The target is an ArnR1-like winged helix-turn-helix domain-containing protein from Thermoproteota: MDGMPSRRRSRARIVYEILSTLSREGSMPPTRLSYVARMPYDRFAPLLEQLAEKGLVEMYEENGRRRVRITREGLKALRELSAALQVLQKLGLDEY

The starting antibody Fv, with each chain numbered sequentially: VH: QVQLQESGPGLVKPSQTLSLTCSFSGFSSPLENMSVGWIRQPSGKGLEWLAYIDLFEGKSYNPSLKSRLTISKDTSKNQVSLKITSVTAADTAVYFCARIILMYFYYWGQGTLVTVSS VL: DIQMTQSTSSLSASVGDRVTITCRASQRIDNNLAWYQQKPGKAVKLLIYYASHLRSGVPSRFSGSGSGTDYTLTISSLQQEDFATYFCQQSYTNSLTFGQGTKLEIK

Predicted structure:
């Protein structure tokens, strides 16, 4: 079949993986979170800024170390995003 | 349109406690999901960060002023407060509140002038 | 505490000029730096975060650069509305500190 799917994840999939990982882990350092996104931190920083400005994640300090945690609004967005991605997959619109 | 508004006493006598409040409107996120800080600026001078309170009510204070500062959040009133005890003329400044995102001050109030004078 | 130094307190320029404003940290801050614009009667405005990233809605003539201890804000073609005071701020530690400010004035 022609049209082999792109290996690149959609922005929606990347956001889903970030929020899902934080939901399971509770929190993590922002540099480790950039590895979840598979981006150098310099390219990850605008995505983290967007998520934080929307109130989906927050940065705080714990024992002298900065960490990122998902918020209640972030957990709500994660549930909605999960449902939306499942619909896209069912319709054959998944960007994998 | 998001808006922060500072409210303060205008004039405070030396040795008294300065109390400031910050009120929020137009934000899609409720105050319990926001980090908020206070900054001041004496006339003709630079900006000095005072304190912040995060969404988990963790608090951080400027070390040079820590013993005189108290920051608090009242989500039922949609307000953040700052108290500065034992004020002197050196505490005369414009006081700003600001929403903090990723340790940067994204949204600022217009500022309120507080003068410490006999 | 990390001291932030803006060595130029005042700078004169004309509309259309390319302007640079510098900021130096007393230690490495690993791009944990923001730039702010302050005008009388207006709320302070965040321009640049993480040294080089433009905040949404800020004109593209603004840019930030630098690394380690030395950072710059550049305005590529100065507009009339850009005459203001500019502050840098480090966020590397939880003891947040600002530079003293650089006032950009009409020549």
């Amino acid at each position: 079949m022609d049209g082999m799917p792109s290996r690149r994840r959609s922005r929606a999939r990347i956001v889903y993986e970030i929020l899902s990982t934080l939901s399971r882990e509770g929190s993590m350092p922002p540099t480790r979170l950039s590895y979840v996104a598979r981006m150098p931190y310099d390219r990850f920083a605008p995505l983290l800024e967007q998520l934080a400005e929307k109130g989906l994640v927050e940065m705080y300090e714990e024992n002298g170390r900065r960490r990122v945690r998902i918020t209640r609004e972030g957990l709500k967005a994660l549930r909605e995003l999960s449902a939306a991605l499942q619909v896209l997959q069912k319709l054959g619109l998944d960007e994998y | 349109q998001v808006q922060l508004q500072e409210s303060g006493p205008g004039l405070v006598k030396p040795s008294q406690t300065l109390s400031l409040t910050c009120s929020f409107s137009g934000f899609s996120s409720p105050l319990e999901n926001m980090s908020v800080g206070w900054i001041r600026q004496p006339s003709g001078k630079g900006l000095e960060w005072l304190a912040y309170i995060d969404l988990f009510e963790g608090k951080s204070y400027n070390p040079s002023l820590k013993s005189r500062l108290t920051i608090s959040k009242d989500t039922s009133k949609n307000q953040v407060s700052l108290k500065i005890t034992s004020v002197t003329a050196a505490d005369t400044a414009v006081y700003f509140c600001a929403r903090i995102i990723l340790m940067y001050f994204y949204y600022w109030g217009q500022g309120t002038l507080v003068t410490v004078s006999s | 505490d990390i001291q932030m130094t803006q060595s130029t307190s005042s700078l004169s320029a004309s509309v259309g000029d390319r302007v640079t404003i510098t900021c130096r940290a007393s230690q490495r801050i690993d791009n944990n730096l923001a730039w702010y614009q302050q005008k009388p009667g207006k709320a302070v405005k965040l321009l640049i975060y993480y040294a080089s990233h433009l905040r949404s809605g800020v004109p593209s003539r603004f840019s930030g650069s630098g690394s380690g201890t030395d950072y710059t804000l550049t305005i590529s073609s100065l507009q009339q509305e850009d005459f203001a005071t500019y502050f840098c701020q480090q966020s590397y530690t939880n003891s947040l500190t600002f530079g003293q400010g650089t006032k950009l004035e009409i020549k």

Every structure and every effect on binding described here comes from computation, not from an experiment.

The modeled complex suggests that heavy D54N+G58E binds far more tightly than the starting design. Both positions lie in CDR-H2. Heavy G58 has no stable contact, whereas the glutamate forms a salt bridge with target R69. Heavy D54 rests against target Y60, while the asparagine only grazes target E58 and R69. The binder also shifts: heavy F56 leaves target Y60 for target E58 and T71, and heavy R99 gains a hydrogen bond to the backbone of target E53. Moving a negative charge to where it can pair with an arginine plausibly helps, though neither change is tested alone. This design becomes the baseline.

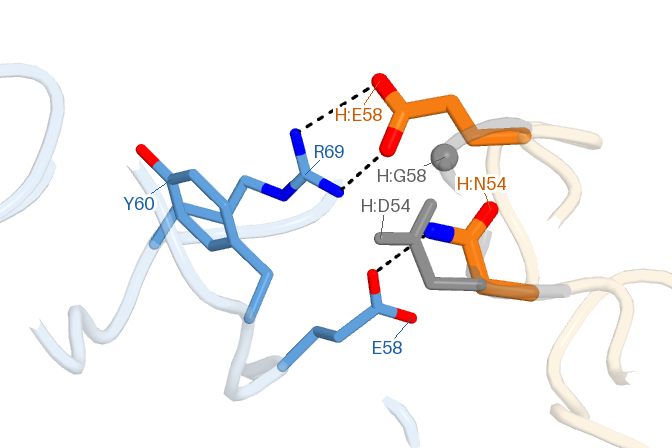
Heavy D54N+G58E near target E58, Y60 and R69, with old side chains in gray, new ones in orange and target residues in blue. Only one of the repeated predictions is pictured each time, with dashes for its possible hydrogen bonds; a bond that most other predictions lack is treated as absent in the text.

For the heavy E58D design, the predicted strength of binding shrinks. Aspartate keeps the charge but is one methylene shorter, and the salt bridge to target R69 disappears. Farther away, light N32 loses its hold on target R66. The likely lesson is that the charge needs enough reach to meet its partner, and the baseline keeps glutamate.

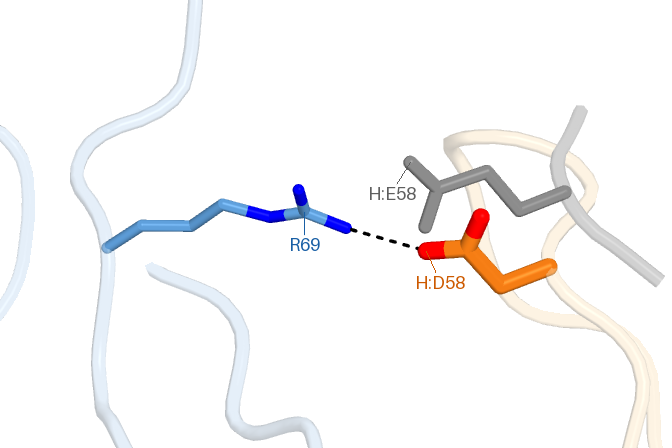
Heavy E58D beside target R69.

Carrying heavy L102S + light Y49F, the binder is predicted to bind far worse than the baseline. Heavy L102, in CDR-H3, nestles among target L48, E49, A52 and M59, a largely nonpolar patch. Serine hydrogen-bonds to target E49 and still touches M59, but gives up L48 and A52. At light framework position 49, phenylalanine stays against target E49 but lacks the hydroxyl that bonded to it. Either loss could matter, and neither change is kept.

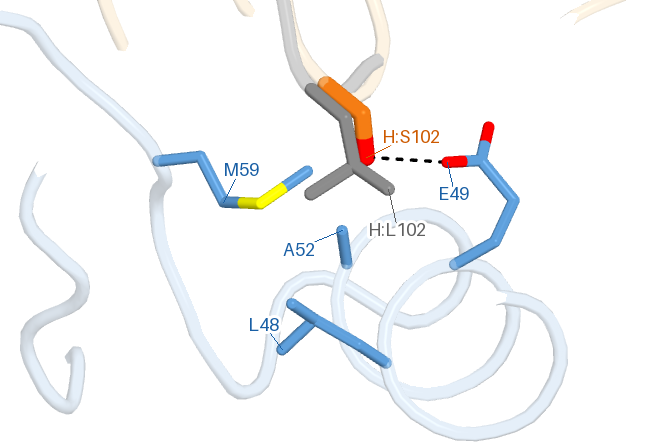
Heavy L102S among target L48, E49, A52 and M59.

Modeling suggests that light S91G tightens binding relative to the baseline. The CDR-L3 serine only brushes target R66, whereas glycine hydrogen-bonds to it through the backbone, and neighboring light Y92 settles against the same arginine. Elsewhere, heavy N33 meets target E73, while light Y49 loses its hydrogen bond to target E49. Removing a side chain may let the loop present its backbone more favorably. The change joins the baseline.

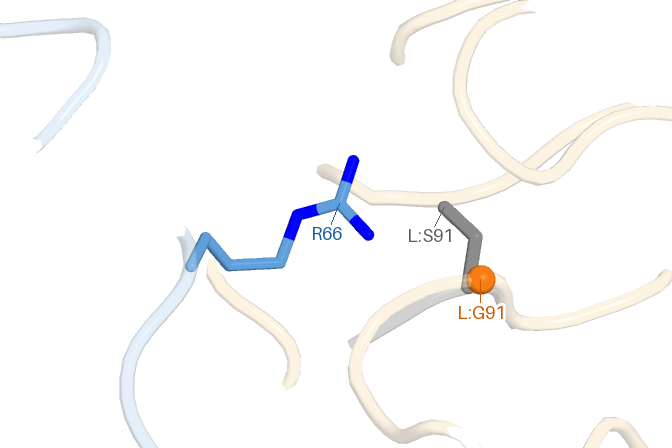
Light S91G beside target R66.

With heavy L55S+M103F, computed binding strength stays about level. Heavy L55, in CDR-H2, lies against target G55, E58 and T71, and serine trades that packing for hydrogen bonds to target E58. In CDR-H3, phenylalanine keeps the methionine's contact with target M59 and adds Y60. The changes may each be neutral or may offset one another. The baseline stands.

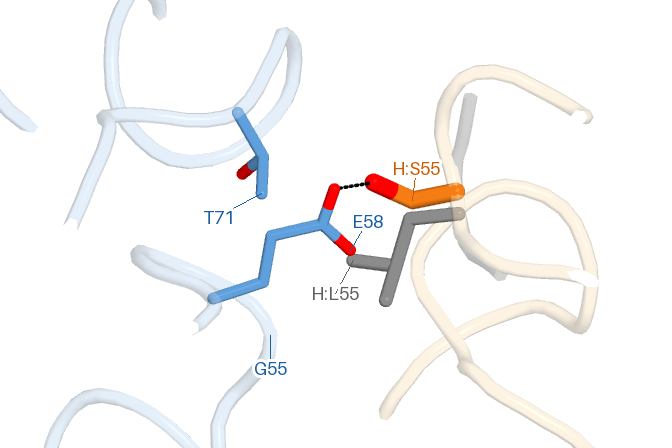
Heavy L55S with target G55, E58 and T71.

With heavy N33Y+L102F, the binder is expected to bind much worse than the baseline. Beforehand, heavy N33 in CDR-H1 touches target E73, and heavy L102 occupies the nonpolar patch. Afterward, the binder cannot be placed reliably, so there are no new contacts to read. A rigid ring may not fit where leucine does, but the tyrosine could also be responsible. Both changes are dropped.

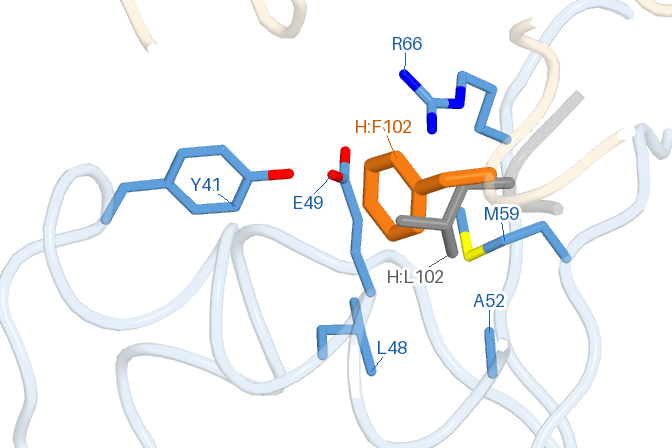
Heavy L102F with target Y41, L48, E49, A52, M59 and R66.

The modeled complex indicates that heavy N54K+F56E loosens binding compared with the baseline. Lysine preserves the asparagine's contact with target E58 and adds a hydrogen bond to the backbone of target M59. The heavy F56 ring, however, spans target E58, R69 and T71, and its glutamate replacement finds no lasting partner. Losing that broad aromatic contact probably outweighs anything the lysine adds, and the pair is set aside.

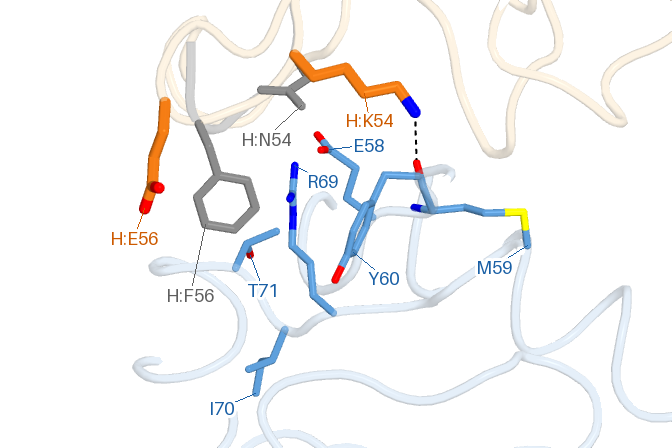
Heavy N54K+F56E with target E58, M59, R69 and T71.

For heavy L55F, predicted binding strength falls below the baseline. Phenylalanine touches the same target residues as leucine, G55, E58 and T71, and adds a backbone hydrogen bond to target E58. Its neighbor heavy F56, though, loses contact with target T71. The extra bulk may disturb the adjacent ring, which is a reason to look beyond the changed residue. Leucine stays.

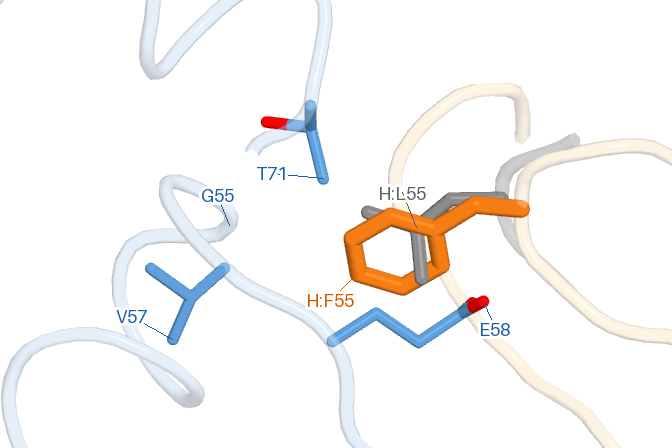
Heavy L55F with target G55, V57, E58 and T71.

Carrying heavy N54H + light H53Y, the binder is computed to bind far worse than the baseline. Light H53, in CDR-L2, hydrogen-bonds to the backbone of target D42 and sits against target D42, A45 and P46. The larger tyrosine merely skims the first two. Likewise, histidine at heavy 54 exchanges packing against target E58 for glancing contact with target E58 and M59. Two separate parts of the interface slacken together, which may account for the size of the loss. The baseline is retained.

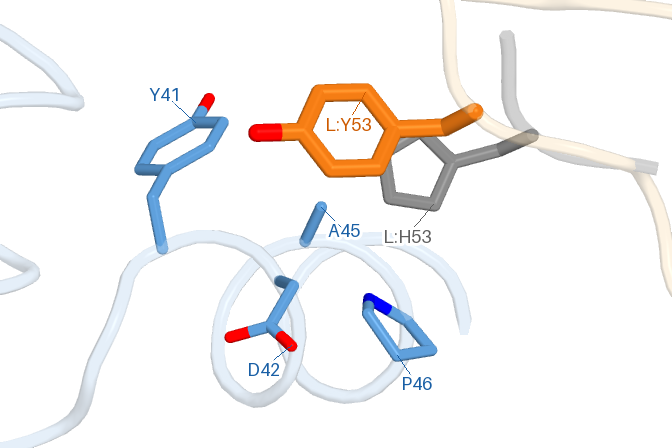
Light H53Y with target Y41, D42, A45 and P46.

The model suggests that heavy I101H + light H53K weakens binding relative to the baseline. In CDR-H3, histidine keeps the isoleucine's contacts with target A52 and E53 and adds E49. The lysine retains the bond to the backbone of target D42 and the packing against target D42 and A45, losing only P46. These small differences do not clearly explain the result. Neither change carries forward.

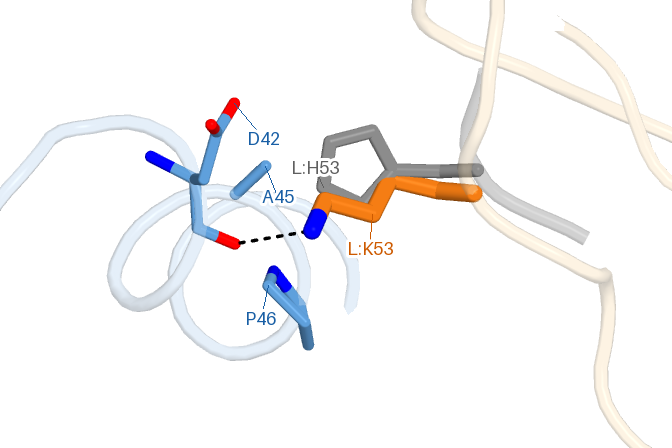
Light H53K with target D42, A45 and P46.

For the heavy F56E+R99K design, expected binding strength declines. Glutamate at heavy 56 still touches target R69, but it loses the ring's other packing and brings a negative charge close to target E58. In CDR-H3, the shorter lysine fails to reproduce the arginine's hydrogen bond to the backbone of target E53. Repulsion and the lost bond are both plausible causes, and the baseline stays as it is.

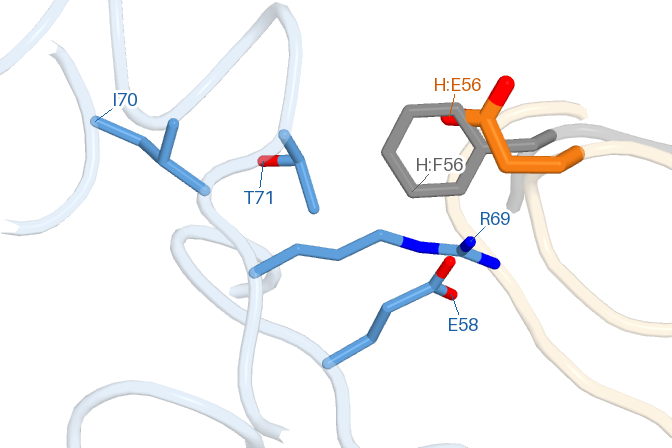
Heavy F56E with target E58, R69, I70 and T71.

Bearing heavy I101Y+L102Y, the binder is predicted to bind much more weakly than the baseline. The original aliphatic pair covers target L48, E49, A52 and E53 on a helix, along with M59 on a strand. With two tyrosines, no trustworthy arrangement of the complex emerges. Crowding is a reasonable guess, though no contacts are available to confirm it. The design is discarded.

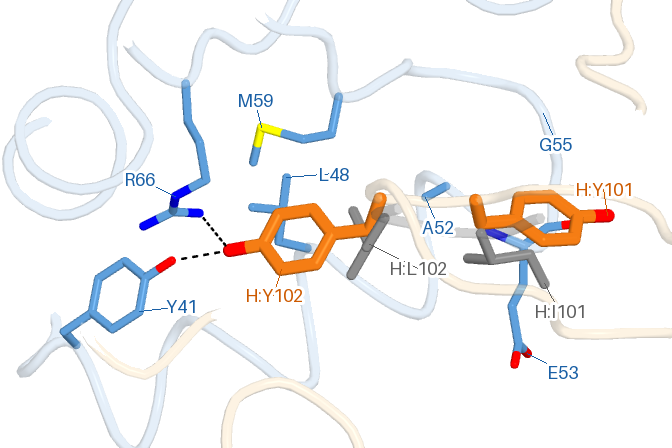
Heavy I101Y+L102Y with target Y41, L48, A52, E53, G55, M59 and R66.

Modeling indicates that heavy L102H greatly loosens binding compared with the baseline. The leucine's packing against target L48, E49, A52 and M59 gives way to a complex too uncertain to interpret. Here the change stands alone, so the loss belongs to this position. Together with the designs containing serine, phenylalanine and tyrosine, it suggests that the patch prefers a medium-sized aliphatic side chain. Leucine remains.

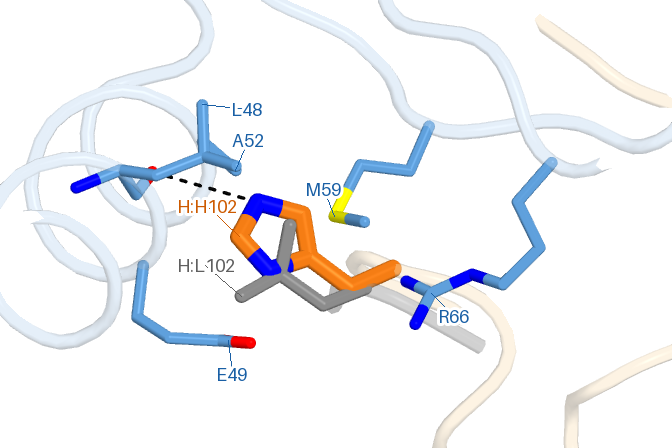
Heavy L102H with target L48, E49, A52, M59 and R66.

With heavy L55D+R99Y, predicted binding strength drops sharply. In the baseline, heavy L55 covers target G55, E58 and T71, and heavy R99 bonds to the backbone of target E53. The changed binder has no dependable placement. Adding an acid near target E58 while removing a positive charge near target E53 would suit this acidic surface poorly, but that is an inference from chemistry alone. Neither change is adopted.

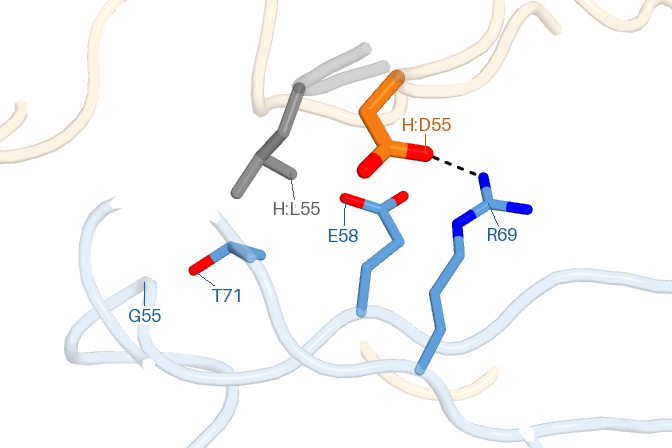
Heavy L55D with target G55, E58, R69 and T71.

Carrying heavy I101N, the binder is expected to bind much like the baseline. Asparagine keeps the contact with target A52 and replaces packing against target E53 with a hydrogen bond, while heavy R99 gains a salt bridge to that same glutamate. Polar contacts apparently make up for the lost nonpolar surface, so this position seems more forgiving than heavy 102. The baseline keeps isoleucine.

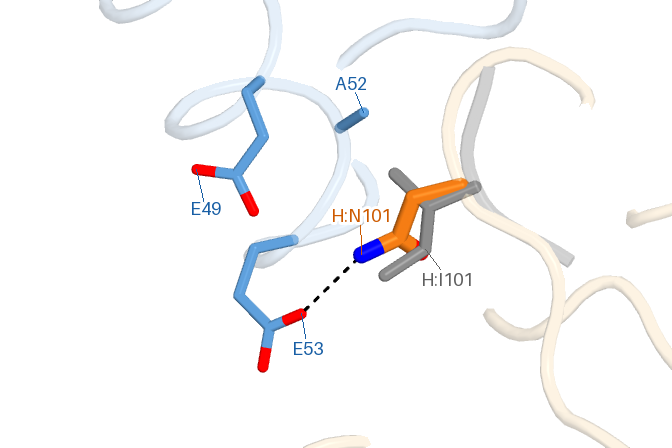
Heavy I101N with target E49, A52 and E53.

The modeled complex suggests that heavy L55N + light G91S leaves binding about where the baseline has it. Asparagine loses the leucine's contact with target G55, but stays against target E58 and T71 and hydrogen-bonds to that glutamate. Restoring serine at light 91 removes the backbone bond to target R66, along with the packing from light Y92. Since glycine was favored on its own, the asparagine may be offsetting a loss, although no design isolates it. The baseline is unchanged.

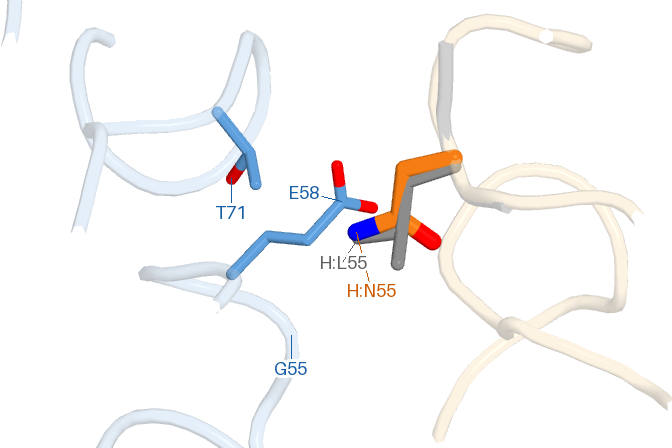
Heavy L55N with target G55, E58 and T71.

For heavy L55Q + light N94H, computed binding strength diminishes. Glutamine hydrogen-bonds to target E58 but gives up the leucine's contacts with target G55 and T71. In CDR-L3, histidine makes the same kinds of contact with target E61 as asparagine does. Serine at heavy 55 also shed that packing without an overall penalty, so the contacts leave this decline unexplained. Both changes are left behind.

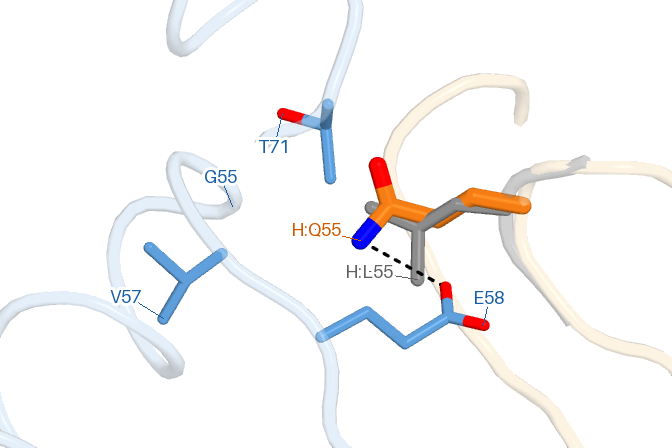
Heavy L55Q with target G55, V57, E58 and T71.

With heavy S29V + light Y49K, the binder is predicted to bind better than the baseline. In CDR-H1, serine only grazes target E53, K54 and G55, whereas valine rests against target K54, whose long side chain offers some nonpolar surface. At light 49, lysine turns simple packing against target E49 into a salt bridge. Nearby, light H53 moves its hydrogen bond to the side chain of target D42 and releases target A45 and P46. Either change could supply the gain, and both are kept.

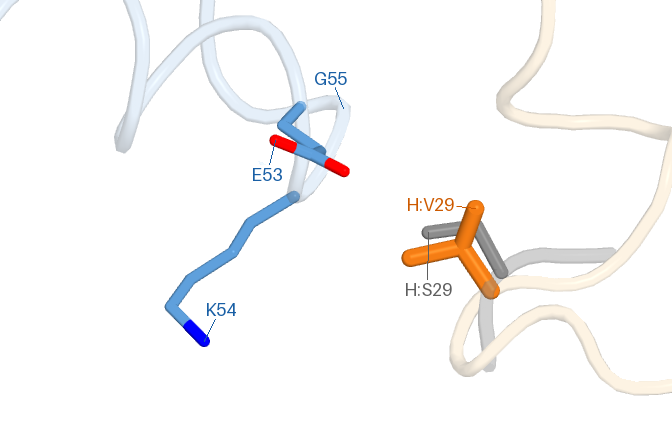
Heavy S29V with target E53, K54 and G55.

The best design of the series, predicted to bind far better than the start, combines heavy S29V+D54N+G58E with light Y49K+S91G: VH: QVQLQESGPGLVKPSQTLSLTCSFSGFSVPLENMSVGWIRQPSGKGLEWLAYINLFEEKSYNPSLKSRLTISKDTSKNQVSLKITSVTAADTAVYFCARIILMYFYYWGQGTLVTVSS VL: DIQMTQSTSSLSASVGDRVTITCRASQRIDNNLAWYQQKPGKAVKLLIKYASHLRSGVPSRFSGSGSGTDYTLTISSLQQEDFATYFCQQGYTNSLTFGQGTKLEIK

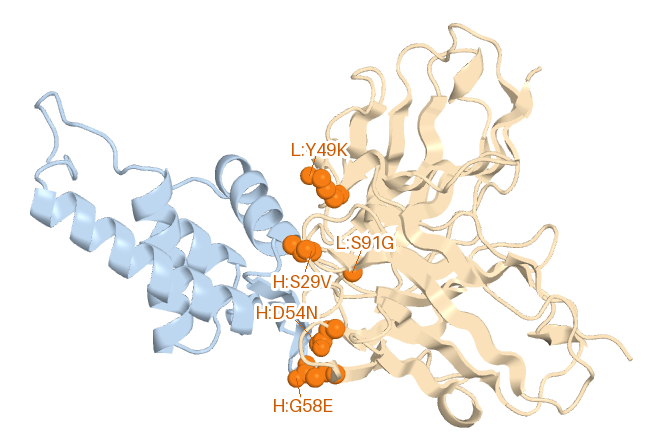
The whole final complex, with the target in pale blue, the binder in pale orange and side chains that differ from the start as orange spheres.

Against this target, the predictions favor a closely fitted nonpolar center surrounded by well-placed charges. The center is leucine at heavy 102, lying against target L48, E49, A52 and M59. In CDR-H2, they favor phenylalanine at heavy 56 across target E58, R69 and T71, and glutamate at heavy 58, long enough to reach target R69. Glycine at light 91 appears to help the backbone engage target R66.

Other preferences rest on paired changes and are less certain: arginine at heavy 99 and lysine at light 49 facing target E53 and E49, histidine at light 53 on target D42, asparagine at heavy 54 beside target E58, and valine at heavy 29 against target K54. There is some latitude at heavy 101, which accepts asparagine, and apparently at heavy 55, where serine and asparagine appear in designs that hold level.

The predictions argue against rings or small polar residues at heavy 102, phenylalanine at heavy 55 and a shortened acid at heavy 58. Designs with an acid at heavy 55 or 56, close to target E58, also fare poorly, so a negative charge on this loop seems useful only where it can pair with target R69.